# Designing a nanobody against a Cafeteria roenbergensis protein

The target is a nucleotidyl transferase domain-containing protein from Cafeteria roenbergensis.

Target sequence: MFGYDATDAMLSRILKETRDQRDAGGWLLVTNGDNLYSSFFFEAVKQHMDGPADLIATRFLTRYAIPTEFGKVPNVPLTPAPRMNQIDLGCYVTRISRIRELGVNFVNNTANIRGADGLFTEKLKLNEDGFVMIPRILFFHQ

Starting nanobody, numbered sequentially along the chain: QVQLQESGGGLVQAGGSLRLSCAASGSTDGINGMGWYRQAPGKQREFVAISYKSGLYYAGSVKGRFTISRDNAKNTVYLQMNSLEPEDTAVYYCNVLVNYVSYWGQGTQVTVSA

Computed backbone of the complex, before any changes:
């Protein structure tokens, strides 16, 4: 269990507490306390928050190997995509109104699978205009 | 790598018009969006307009006054700004998405005097 039950409980409270806001322009970042962020992370993602995208991600570093066509490659910059096993929880922010519109969460009825953070982004059903990737390394997953 | 060249900013009286241009060069295969944001002094960067393959999007404050267009052969986006108001005064930034990767221009100043 990757702690996604607790994450979904908090998400449920956020959605209830913001449900009556007409212009809910809020964004969600879910992260672990031992992750590191560049001091430029929020500045960079904020530049797109007024636009039409619902998911904004940055490049990142990770200590954990990630599968590639050439095998697992540790400690290299990674470029995320909004798909299972191609994105890390701490490297993206999501528009809360999109989460509410679709009713998505991290725990599906199949619960606790590895890659739930990437699966969450797939559930957002993003169009070509829904995803923005910032080509800066602004997050380090420890 | 993508380079962006912005032009067309300047000083204009209220009610006037300006046309901004932004040409993208370099690794431009896979452009999925070209558009404009702006930032006034002391304010957050705000969306103005963007042209995606799926359609055109405008901020409510500029709809009907501004028109976005593209010349795909030149990888160039234009912003025709009509009926300019002092509230339109800002640095205008070109934003180009190549395979969803976001690139920003250095900005061009637009100043609308009363």
């Amino acid at each position: 269990m990757f702690g996604y039950d607790a994450t979904d409980a908090m998400l449920s409270r956020i959605l209830k507490e913001t449900r009556d806001q007409r212009d809910a322009g809020g964004w969600l970042l879910v992260t672990n306390g031992d992750n590191l962020y560049s001091s430029f992370f929020f500045e960079a993602v904020k530049q797109h928050m007024d636009g039409p995208a619902d998911l904004i991600a940055t490049r990142f570093l990770t200590r954990y190997a990630i599968p590639t066509e050439f095998g697992k490659v540790p400690n290299v910059p990674l470029t995320p995509a909004p798909r299972m096993n191609q994105i890390d929880l701490g490297c993206y922010v999501t528009r809360i109104s999109r989460i509410r519109e679709l009713g998505v969460n991290f725990v599906n009825n199949t619960a606790n699978i590895r890659g739930a953070d990437g699966l969450f982004t797939e559930k957002l059903k993003l169009n070509e205009d829904g995803f923005v990737m910032i080509p800066r390394i602004l997050f380090f997953h420890q | 790598q993508v380079q962006l060249q912005e032009s067309g900013g300047g000083l204009v009286q209220a009610g006037g018009s300006l046309r901004l241009s932004c040409a993208a060069s370099g690794s431009t295969d896979g452009i999925n969006g070209m558009g404009w944001y702006r930032q006034a002094p002391g304010k957050q960067r705000e969306f103005v307009a963007i042209s995606y393959k799926s359609g055109l999007y405008y901020a409510g404050s500029v709809k009907g006054r501004f028109t976005i267009s593209r010349d795909n052969a030149k990888n160039t986006v234009y912003l025709q700004m009509n009926s300019l108001e002092p509230e339109d005064t800002a640095v205008y930034y070109c934003n180009v998405l190549v395979n969803y990767v976001s690139y920003w221009g250095q900005g061009t100043q637009v100043t609308v005097s009363a």

All structures and binding effects here are inferred by computation, not measured.

## CDR2 and the target's acidic loop

Y52Q+Y57K, made on the starting nanobody, is predicted to improve binding. Both substitutions are in CDR2. Y52 lay against the target's P52 and D129, while Y57 hydrogen-bonded to D129. Now Q52 and the binder's S54 hydrogen-bond to that aspartate, and K57 just grazes the target's P52. Flexible polar groups and a nearby positive charge plausibly suit an acidic loop, though neither substitution is tested alone. This design becomes the reference, on which the next substitutions are made.

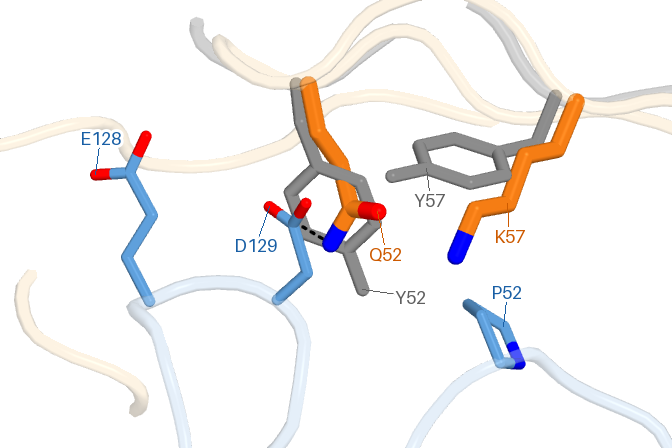
Y52Q+Y57K near target P52, E128 and D129, with old side chains in gray, new ones in orange and target residues in blue. Dashes in these pictures mark polar contacts in a single prediction; only those that persist from model to model count as bonds in the text.

N32G+S54L+L97Y is predicted to bind worse than the reference. The nanobody settles into a different pose. Leucine cannot replace the S54 hydroxyl that bonded to the target's D129, and L54 instead makes a backbone hydrogen bond with N127. In CDR3, L97 rested on the target's V132, whereas Y97 meets D129. G32 in CDR1 stays peripheral. With the whole binder shifted, the cause is hard to assign.

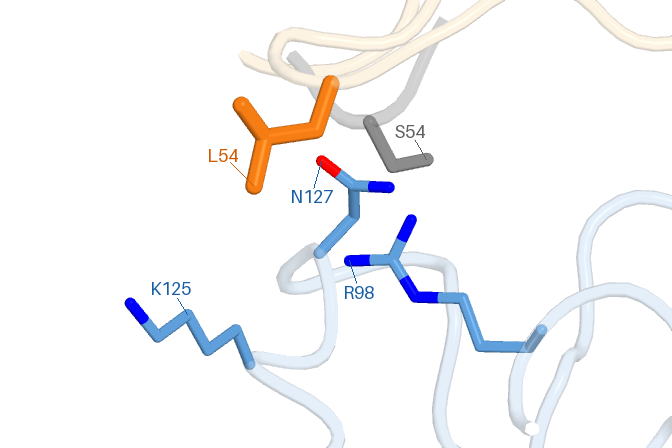
S54L near target R98, K125 and N127, with the old binder laid onto the new pose.

## CDR3 along the target's strand

I50V+L97I+Y100L is predicted to impair binding greatly. The contacts do not explain why. V50 in CDR2 still brushes the target's P52, and I97 still sits on V132. Like the tyrosine before it, L100 lies against E128 and F131 and pairs its backbone with M133. Losing the aromatic ring may matter, but that is a guess.

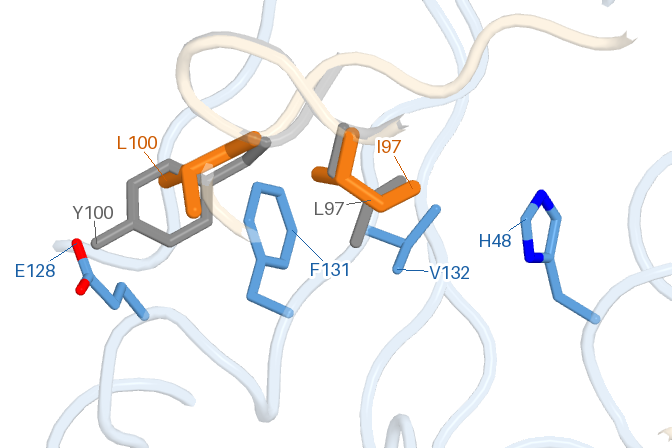
Y100L and L97I beside target H48, E128, F131 and V132.

K53R+L97W is computed to be strongly unfavorable. In the reference, K53 of CDR2 leans on the target's E128, and L97 on V132. The variant cannot be placed reliably, so its contacts are unknown. Arginine keeps the charge while tryptophan adds considerable bulk, making crowding at position 97 a possible cause.

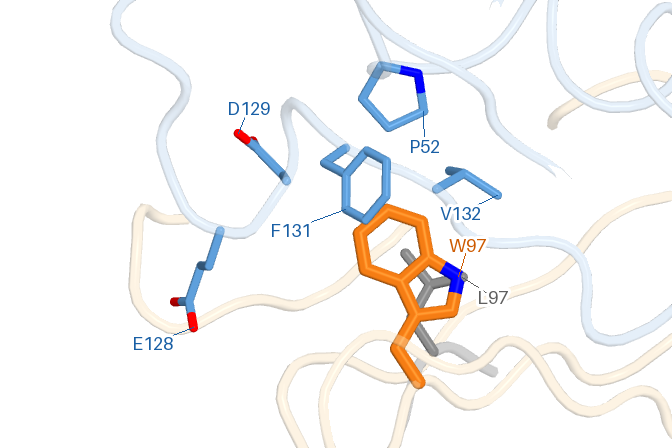
L97W with target P52, E128, D129, F131 and V132.

I50M+Y100D+S102P is predicted to destabilize the complex severely. No dependable binding mode emerges. The binder's S102 normally hydrogen-bonds to the target's H48 and pairs backbone to backbone with M133. Proline has neither a hydroxyl nor a backbone NH, so it could disturb both interactions. D100 would also bring a negative charge close to the target's E128.

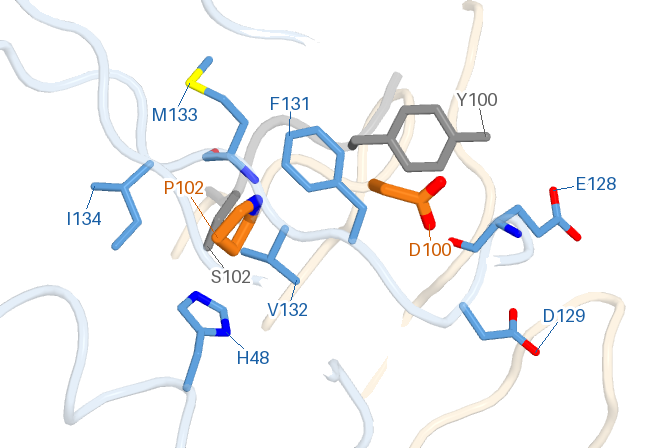
Y100D and S102P laid onto the earlier design's pose, near target H48, E128, D129 and F131 through I134.

N32S+L97V is predicted to bind much worse. S32 now rests against the target's E128, which N32 only skimmed, and S54 gains a backbone hydrogen bond to D129. However, V97 loses the contact with V132 and finds no lasting replacement. Valine may be too short to reach this hydrophobic spot.

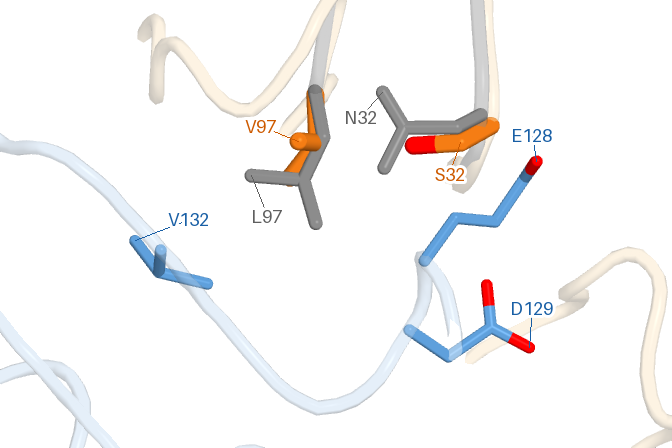
N32S and L97V near target E128, D129 and V132.

I50M+Y100I is computed to be highly unfavorable. The model finds no convincing placement. I50 had only a glancing contact with the target's P52, so the loss of the Y100 ring against E128 and F131 is the more obvious suspect. Still, methionine could disturb the nanobody's own packing.

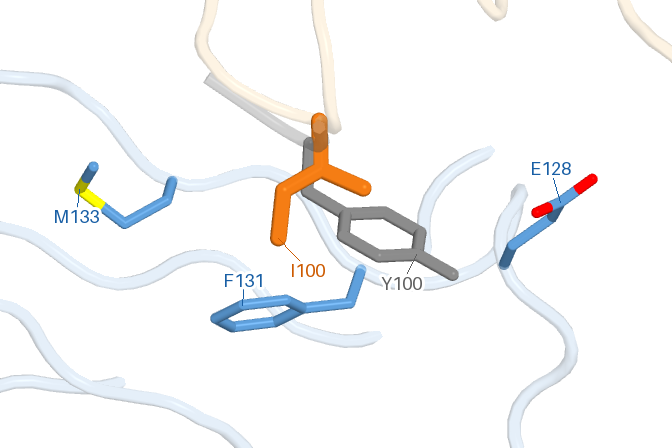
Y100I beside target E128, F131 and M133.

## The CDR2 and CDR3 contact patches

Q52N+V101W+S102N is predicted to impair binding severely. The pose is too uncertain to read. Q52N shortens a side chain that hydrogen-bonded to the target's D129, V101W adds bulk over M133 and P135, and S102N enlarges the residue next to H48. Any of these could spoil the fit.

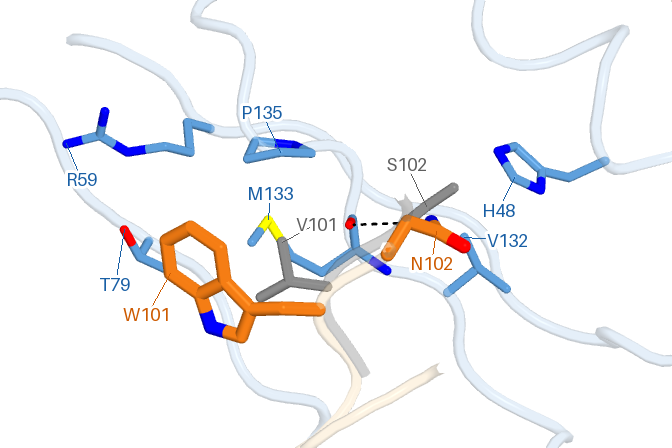
S102N and V101W with target H48, R59, T79, V132, M133 and P135.

S54N+K57A+V101W is also predicted to bind far worse. The new contacts look reasonable and give no clear explanation. N54 preserves the hydrogen bond to the target's D129 and adds backbone bonding and packing there. W101 keeps valine's contacts with M133 and P135 and extends to T79, while A57 falls out of contact. Removing a positive charge near the acidic loop or forcing in tryptophan could be responsible. A larger contact area is not enough.

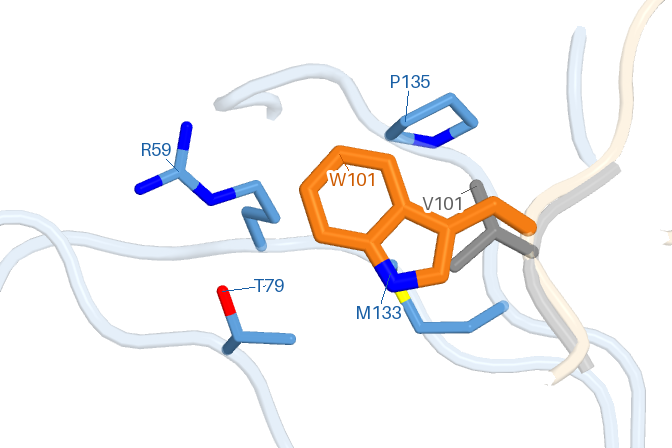
V101W among target R59, T79, M133 and P135.

N32R+Y100F+S102A is predicted to destabilize the complex greatly. It yields no trustworthy pose. Both CDR3 substitutions remove a hydroxyl, and the one on S102 was a partner for the target's H48. F100 keeps an aromatic ring, which does not rescue this combination, although the long, charged R32 is a further unknown.

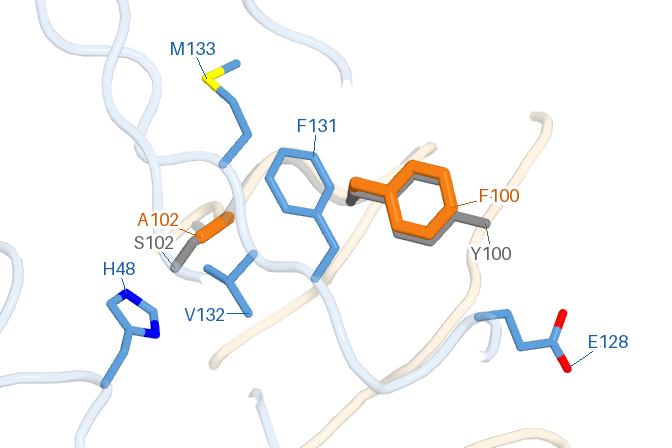
Y100F and S102A near target H48, E128, F131, V132 and M133.

Q52L+L97I is predicted to leave binding about unchanged. L52 still lies against the target's D129 but cannot hydrogen-bond to it, and I97 only lightly touches H48 and V132. The Q52 hydrogen bond therefore seems dispensable. Isoleucine also appears tolerable at 97, which shifts suspicion in I50V+L97I+Y100L toward the other two substitutions. The reference stays Y52Q+Y57K.

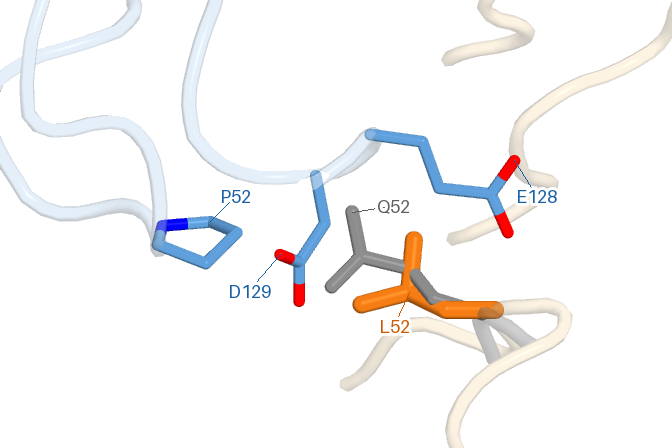
Q52L beside target P52, E128 and D129.

N32D+L97Y+S102P is computed to be very unfavorable. The binder's position is left unresolved. D32 would add a negative charge near the target's E128 and D129, Y97 puts a large ring where leucine met V132, and proline again threatens the interactions with H48 and M133. Their separate effects are unknown.

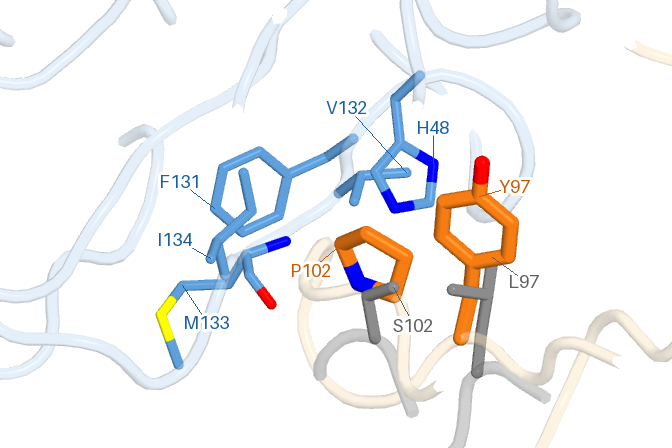
S102P and L97Y laid onto the earlier design's pose, near target H48 and F131 through I134.

K53F+V101N is predicted to bind much worse. Again, no reliable complex is modelled. F53 removes a positive charge from beside the target's E128, and N101 offers a polar amide to the nonpolar M133 and P135. Both look like chemical mismatches.

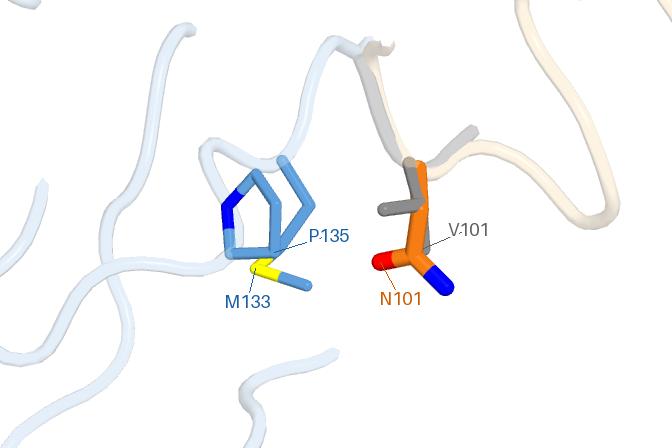
V101N laid onto the earlier design's pose, beside target M133 and P135.

Y100H+V101A+Y103W is predicted to stabilize the complex. H100 keeps tyrosine's packing on the target's E128 and F131 and its backbone pairing with M133, and adds hydrogen bonds to the backbone of E128 and F131. A101 gives up the M133 contact but retains P135. W103 also reaches P135, whereas Y103 had no consistent contact.

Histidine's ring nitrogens offer polar interactions that the leucine, isoleucine and phenylalanine tried at 100 cannot, without aspartate's negative charge. Tryptophan's flat face is a natural partner for proline. These are plausible contributions, but the three substitutions share the credit. All are carried into the new reference.

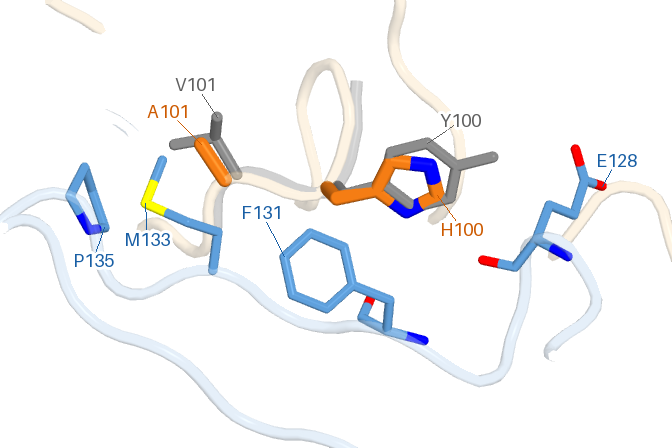
Y100H and V101A beside target E128, F131, M133 and P135.

## CDR1 and CDR2 beside the acidic loop

N32R+S54T is predicted to bind about as well as this reference. R32 hydrogen-bonds to the backbone of the target's E128, which N32 merely grazed. T54 keeps serine's hydrogen bond to D129 and adds packing and a backbone bond. The extra contacts bring no clear computed gain, so neither substitution is kept.

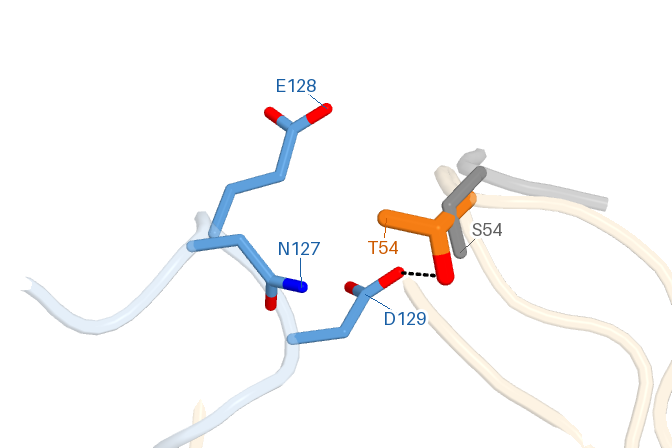
S54T near target N127, E128 and D129.

## What the predictions favor

The best design overall is Y52Q+Y57K+Y100H+V101A+Y103W. It is predicted to bind far better than the starting nanobody, with moderate confidence in the modelled interface.

Its sequence is: QVQLQESGGGLVQAGGSLRLSCAASGSTDGINGMGWYRQAPGKQREFVAISQKSGLKYAGSVKGRFTISRDNAKNTVYLQMNSLEPEDTAVYYCNVLVNHASWWGQGTQVTVSA

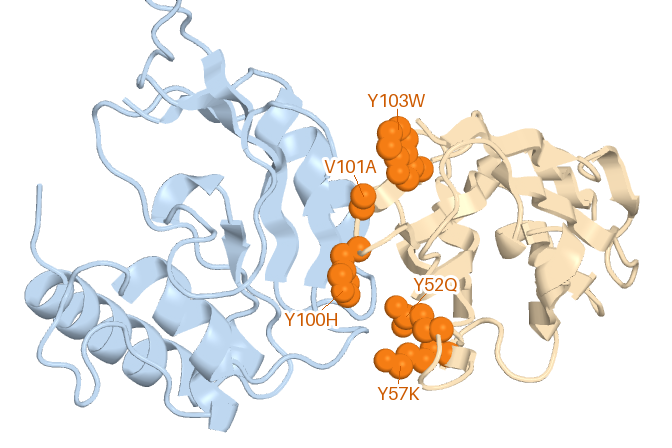
The whole final complex, with the target in pale blue, the binder in pale orange and side chains that differ from the start as orange spheres.

Along the target's F131–M133 strand, the predictions favor a CDR3 that pairs with the M133 backbone through positions 100 and 102. The preferred side chains are a polar histidine ring at 100, a small serine at 102 for the target's H48, and a medium aliphatic residue at 97 for V132. A small nonpolar residue at 101 together with tryptophan at 103 covers P135.

At the target's E128 and D129, they favor a polar, positively charged CDR2. In the best design, K53 lies against E128, K57 forms a salt bridge with D129, and S54 hydrogen-bonds to it. Threonine appears acceptable at 54, and position 52 seems to take either glutamine or leucine.

The nanobody's framework carries the rest. Y37 and F47 cover the target's D50–P52 loop, R45 meets Q47, and W104 contacts Q47 and H48. The binder's E46 sits near the like-charged target D50. None of these framework positions was varied.

The predictions argue against large aromatics or valine at 97, purely hydrophobic or acidic residues at 100, tryptophan or asparagine at 101, and replacing S102, especially with proline. Designs that alter I50 or remove lysine from 53 or 57 also fare poorly. Each of these warnings comes from combined substitutions, so none is established for a single residue.